Scientist: The target is a bacterial sulfur relay protein of the TusE/DsrC/DsvC family: MPNAVLAGIEVEVNDEGFFEDPTQWTEEMATELADIYGVPTPLTDQHWTVLHFMRQEFFEKGTGPTVRKLGKTSGVTVKELYQLFPKGPAKLAARVAGIPKPRGCI

The starting minibinder is: DRELRRIERLYARYRRLVRRKKARERNGEEEDEELEEEIDITGQSLLEAMHRYFIENGLDFDLFIELAELIMAL

In silico complex, binder last:
Amino acid sequence: MPNAVLAGIEVEVNDEGFFEDPTQWTEEMATELADIYGVPTPLTDQHWTVLHFMRQEFFEKGTGPTVRKLGKTSGVTVKELYQLFPKGPAKLAARVAGIPKPRGCI
Amino acid sequence: DRELRRIERLYARYRRLVRRKKARERNGEEEDEELEEEIDITGQSLLEAMHRYFIENGLDFDLFIELAELIMAL
Repeated sequence: MPNAVLAGIEVEVNDEGFFEDPTQWTEEMATELADIYGVPTPLTDQHWTVLHFMRQEFFEKGTGPTVRKLGKTSGVTVKELYQLFPKGPAKLAARVAGIPKPRGCI
Repeated sequence: DRELRRIERLYARYRRLVRRKKARERNGEEEDEELEEEIDITGQSLLEAMHRYFIENGLDFDLFIELAELIMAL
């Protein structure tokens, strides 16, 4: 299994770079992941709202939310999601939030 | 165009699933969790395919957002 070092800690990631164990995640790791994957920095209150919603949904439902669910329930619009997390907001937000890739994402 | 055909198939599937949901609502039936999950997954795949197509063909981002919002309001 490939490993990554984030915030000085070795974490296990899959072949696409998603966390195998989401409980290892810290907010410092999210900042590093944002820099690595091209999320606009510094992370704003809206970024953190989305990241924590992603994690809450994953721990409650077993999968991260889609853009449709985020747009309905997170308080952040679809346009804002694409601005905060360019190129694939559900996938990119899940990556930075240290949860597995949401279903329906390629 | 292969990518457009994939988008068309995803859109057709998305529309069929949404029509099923609306029919259940009109009939007073309870929300079907499996149907909701299928709508979410299909919608996610559809938006991803559309966005990639817009990027690869240099199409306008604001137009993509308008279409995405219309689709999700269905």

Colleague: All structures and binding changes here are computational predictions, unconfirmed by measurement.

Scientist: What happens when the binder gets R6H, L47K and E48Y?

Colleague: Predicted affinity falls sharply, so the start remains the running best. Originally, Arg6 grazes target Ile106, Leu47 rests against target Val67, and Glu48 meets target Cys105 and hydrogen-bonds to the Ile106 backbone. The variant cannot be placed reliably. Putting a charge against nonpolar Val67 may be costly, but no substitution is isolated.

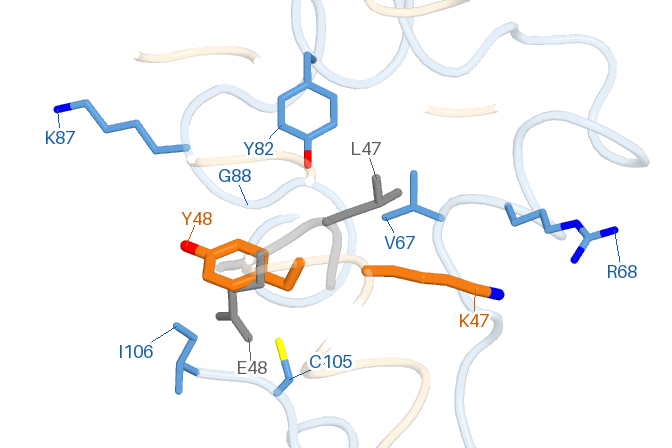
E48Y and L47K near target Val67, Cys105 and Ile106, with old side chains gray, new ones orange and target residues blue. Dashes in these pictures mark polar contacts in a single prediction; some don't hold up in repeat predictions, and the text doesn't count them.

Scientist: And E48D alone?

Colleague: This variant is expected to be a stronger binder and becomes the running best. Asp48 keeps the hydrogen bond to target Ile106 and lies against that residue instead of Cys105. Binder Arg52 also gains a bond to that backbone, suggesting that the shorter acid fits this loop better.

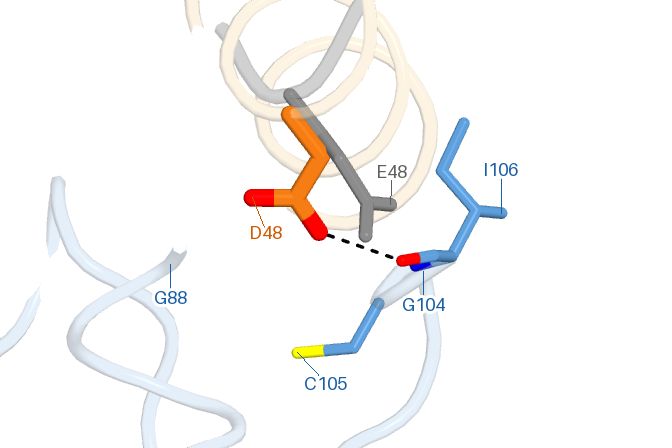
E48D beside target Cys105 and Ile106.

Scientist: What about adding S45K and R52Y?

Colleague: The modelled interaction gets weaker, so neither is kept. Lys45 touches target Gly104 without serine's hydrogen bonds, and Tyr52 loses arginine's bond to target Ile106. Either loss could loosen the hold on the loop's backbone.

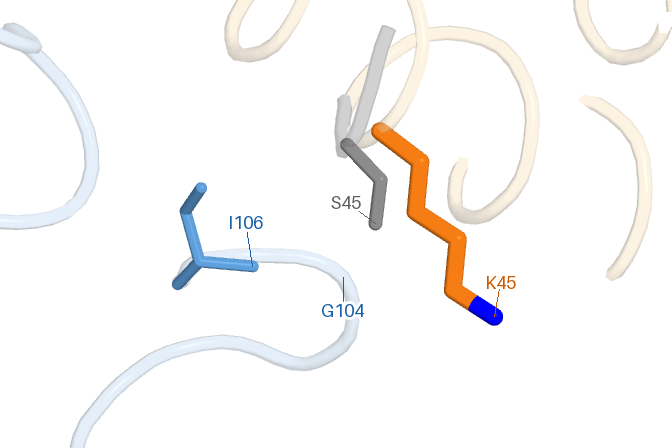
S45K beside target Gly104 and Ile106.

Scientist: How do I41Q, S45A and E69P fare?

Colleague: They are expected to reduce affinity greatly and are dropped. Beforehand, Ile41 leans on target Arg103, Ser45 bonds to target Gly104, and Glu69 skims target Val78. No dependable binding arrangement emerges afterwards. Proline could disrupt the binder's third helix, though the other substitutions may contribute.

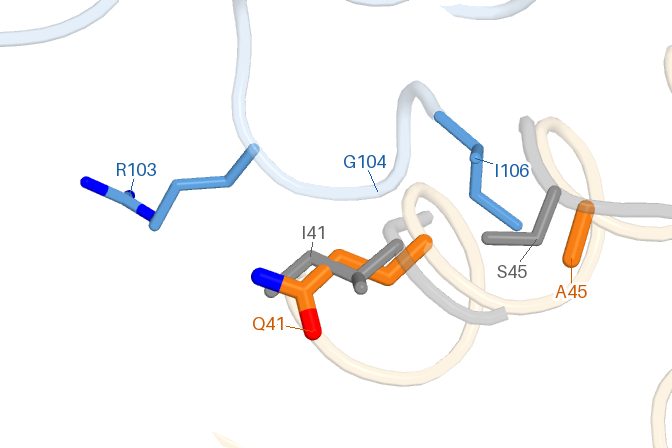
I41Q and S45A near target Arg103 and Gly104.

Scientist: What does S45M do by itself?

Colleague: Predicted affinity falls, leaving the running best unchanged. Methionine contacts target Gly104 but loses serine's hydrogen bonds, and binder Asp48 and Arg52 both let go of target Ile106. In this setting, the larger side chain seems to unsettle its neighbours.

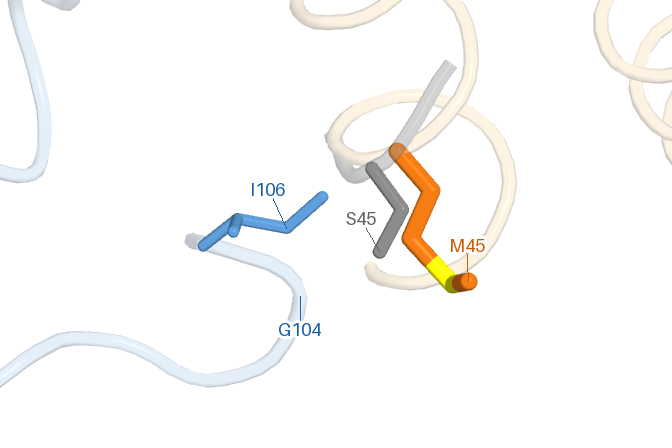
S45M with target Gly104 and Ile106.

Scientist: And R52Q with D62E?

Colleague: The modelled interaction stays about the same, and neither carries forward. Gln52 loses the bond to target Ile106, while Glu62 preserves the salt bridge to target Lys79. That suggests the Arg52 bond is dispensable.

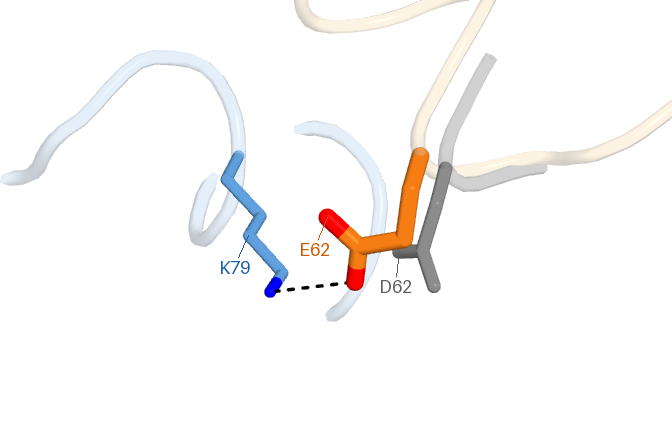
D62E beside target Lys79.

Scientist: What comes of H51V and I65Q?

Colleague: The variant is expected to be a weaker binder and is set aside. Val51 retains histidine's contacts with target Tyr82 and Lys87. Gln65 still meets target Tyr82 but loses Lys79. A polar amide may suit that ring and lysine's hydrocarbon stem less well than isoleucine, though Val51 could share responsibility.

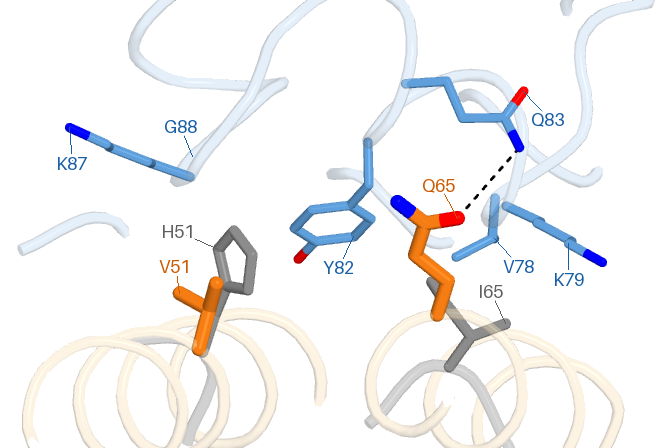
I65Q and H51V near target Lys79, Tyr82 and Lys87.

Scientist: How about S45K with I65V?

Colleague: Predicted affinity falls, so the running best stands. Lys45 again forfeits the hydrogen bonds to target Gly104, and the smaller Val65 reaches target Lys79 but no longer Tyr82. Either loss might account for it.

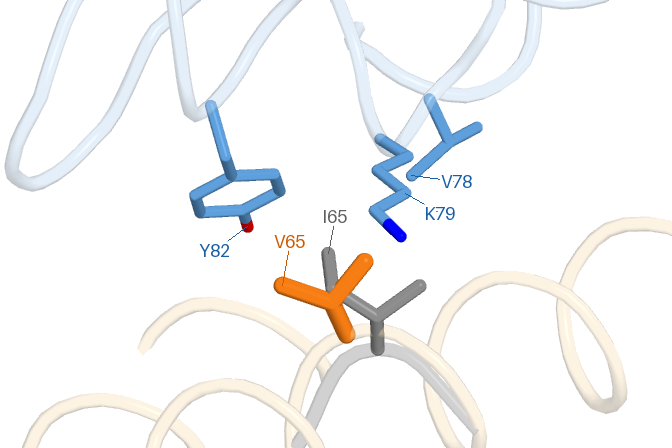
I65V beside target Lys79 and Tyr82.

Scientist: And E37S with I65L?

Colleague: Predicted affinity is essentially unchanged, and the pair is left behind. Ser37 replaces a salt bridge to target Arg103 with a hydrogen bond. Leu65 touches both target Lys79 and Tyr82, as isoleucine does, consistent with this position favoring a sizeable nonpolar side chain.

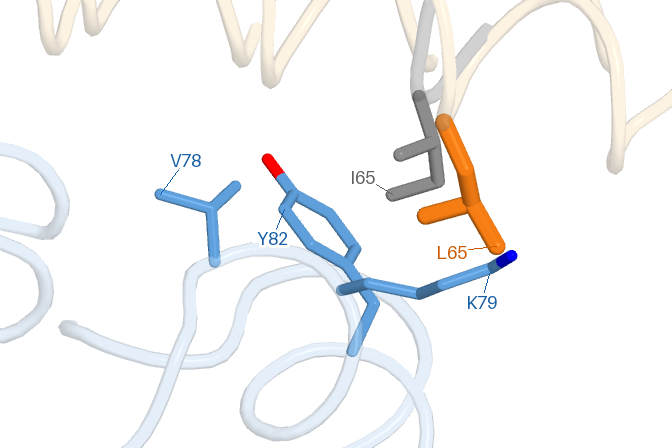
I65L beside target Lys79 and Tyr82.

Scientist: What follows from K21V, F61R and F64Y?

Colleague: The modelled interaction gets much weaker, and all are discarded. Phe61 lies against target Lys79, Tyr82 and Gln83, whereas Arg61 only brushes the surface, perhaps repelled by the lysines there. Val21 removes a positive charge near target Arg68, and Tyr64 adds a hydrogen bond to its contact with target Tyr82, but any benefit is outweighed.

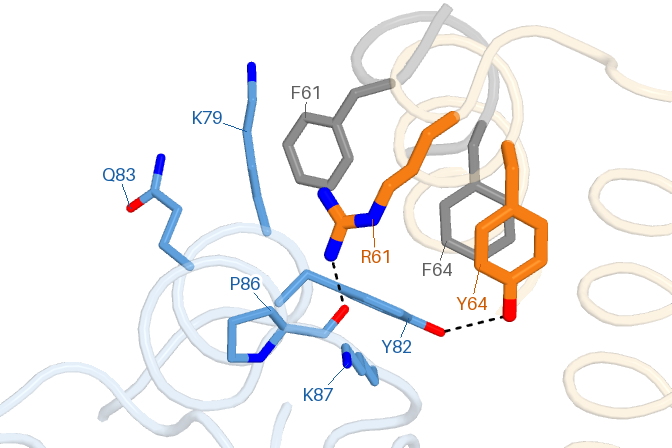
F61R and F64Y near target Lys79, Tyr82 and Lys87.

Scientist: What about K21E, S45M and H51Q?

Colleague: Together they are expected to enhance affinity, giving a new running best. Glu21 turns a like-charge encounter with target Arg68 into a salt bridge. Gln51 leaves target Tyr82, keeps Lys87 and hydrogen-bonds to the Gly88 backbone. Met45 again trades its bonds to target Gly104 for simple contact. Since S45M alone is unfavorable, one or both companions probably supply the gain.

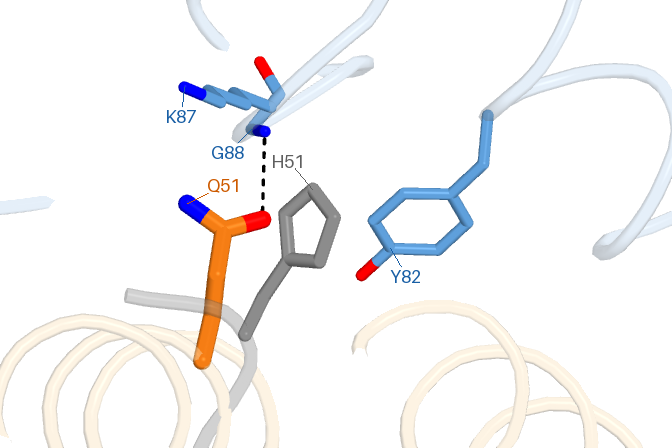
H51Q with target Tyr82, Lys87 and Gly88.

Scientist: From there, what does Q44F do?

Colleague: Predicted affinity falls steeply, so glutamine stays. Gln44 sits among target Thr66, Gly104 and Cys105 and hydrogen-bonds to the Val67 backbone. Phenylalanine additionally reaches target Ala90 and Pro102 but cannot make that bond, and salt bridges elsewhere rearrange. Extra nonpolar contact apparently cannot replace a well-placed amide.

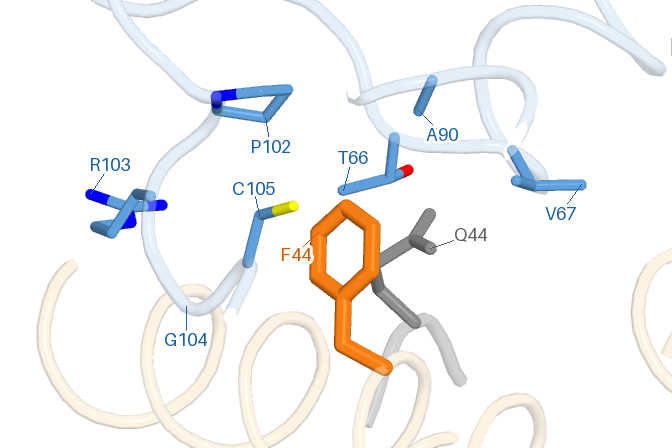
Q44F among target Thr66, Val67, Gly104 and Cys105.

Scientist: And L47W with E69D?

Colleague: This is expected to be a far weaker binder and is not retained. Leu47 contacts target Val67, and Glu69 now rests against target Val78 and Lys79, but the variant's placement is too uncertain to describe. Tryptophan may be too bulky, or aspartate too short.

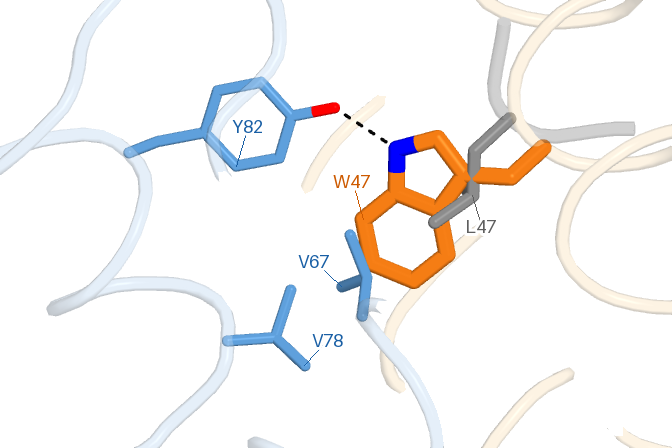
L47W near target Val67, Val78 and Tyr82.

Scientist: How do E21H and E69Q compare?

Colleague: The modelled interaction holds about level, so the running best remains. His21 loses the salt bridge to target Arg68, while Gln69 keeps touching target Val78 and Lys79 and adds a bond to the latter's backbone. These effects may cancel, or both may be small.

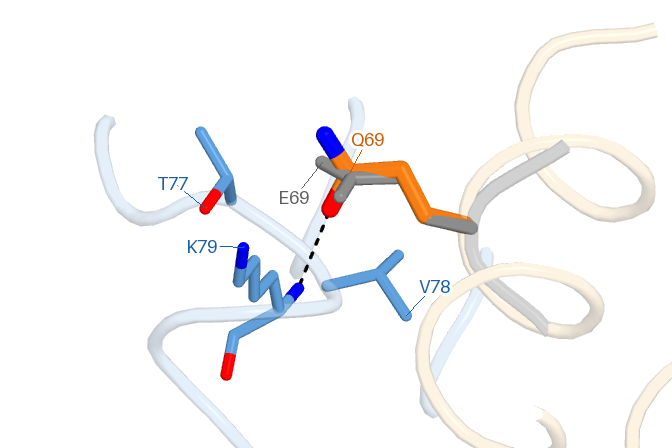
E69Q beside target Val78 and Lys79.

Scientist: What happens with I39A and T42V?

Colleague: Predicted affinity rises, and both join the running best. Ala39 gives up most of isoleucine's contact with target Arg68, and neither residue at binder position 42 steadily touches the target. Binder Phe61 gains target Lys87, but other contacts disappear, so the contacts do not clearly explain the improvement.

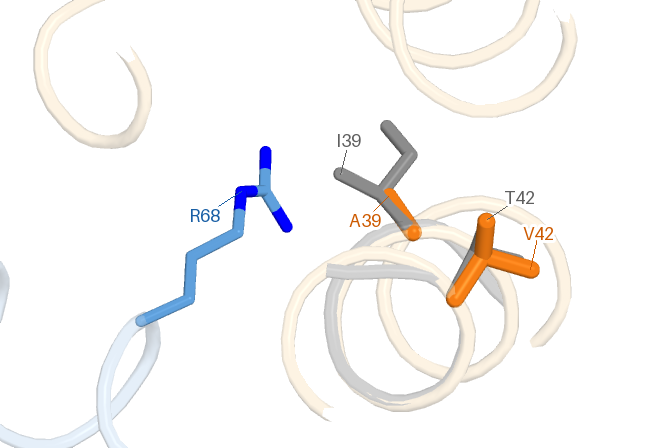
I39A and T42V with target Arg68.

Scientist: And Y14F with A49N?

Colleague: The modelled interaction gets stronger, making this the running best. Phe14 stays against target Arg68 without tyrosine's hydrogen bond, and Asn49 lightly touches target Ile106, where alanine has no steady contact. Binder Glu36 also gains a salt bridge to target Lys72. That may help, but neither substitution can be credited separately.

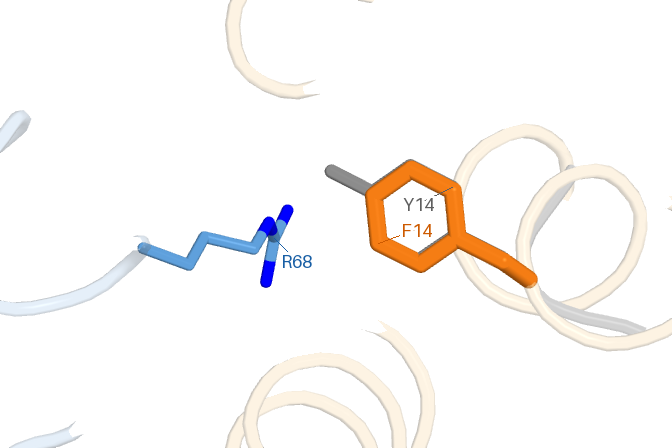
Y14F beside target Arg68.

Scientist: What about A68F and E69S?

Colleague: They are expected to reduce affinity substantially and are rejected. Despite its bulk, Phe68 only grazes the target, as alanine does. Ser69 still touches target Lys79 but loses Val78 and the bond that Glu69 now makes to the Lys79 backbone. Lost reach or crowding within the binder could be responsible.

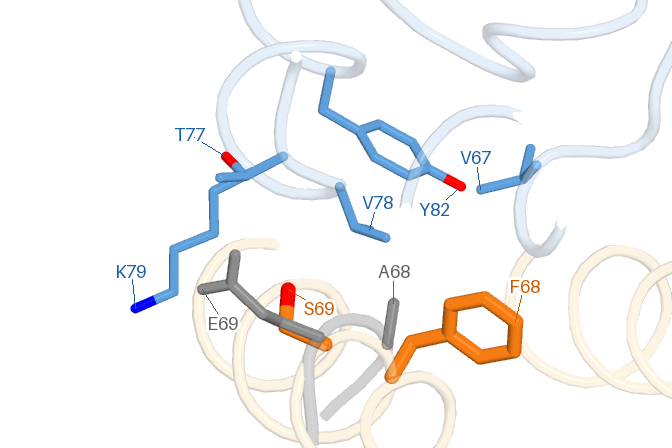
E69S and A68F near target Val67, Val78 and Lys79.

Scientist: Which design is best overall?

Colleague: It carries Y14F, K21E, I39A, T42V, S45M, E48D, A49N and H51Q, and is expected to be a much stronger binder than the start: DRELRRIERLYARFRRLVRREKARERNGEEEDEELEEEADIVGQMLLDNMQRYFIENGLDFDLFIELAELIMAL

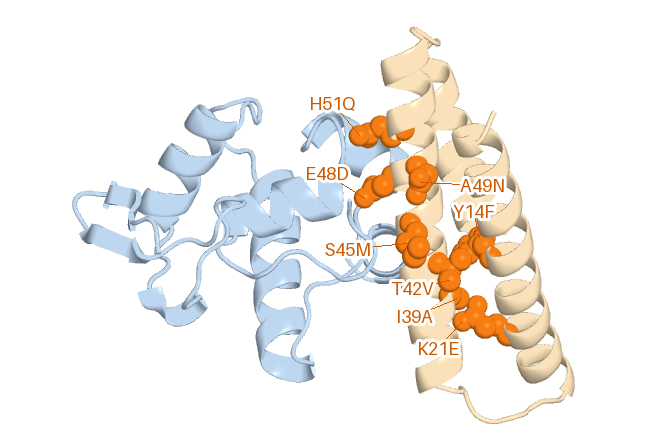
The final complex, with the target pale blue, the binder pale orange and side chains that differ from the start as orange spheres.

Scientist: So what does this target want from a binder?

Colleague: On the binder's second helix, the predictions favor polar side chains that hydrogen-bond to the target's backbone: Gln44 to Val67, Asp48 to Ile106 and Gln51 to Gly88. Single substitutions support the first two directly.

They also favor nonpolar side chains, with Leu47 against target Val67 and Phe61, Phe64 and isoleucine or leucine at 65 around target Tyr82. Glutamate or glutamine at 69 reaches target Val78 and Lys79. Binder acids at 21, 36, 37, 40 and 66 complement the target's arginines and lysines, though not every salt bridge appears essential.

The clearest thing to avoid is phenylalanine at 44. Less certainly, because they come in combinations, the predictions disfavor lysine or tryptophan at 47, lysine at 45, arginine at 61, smaller or polar residues at 65, and proline or short side chains at 69.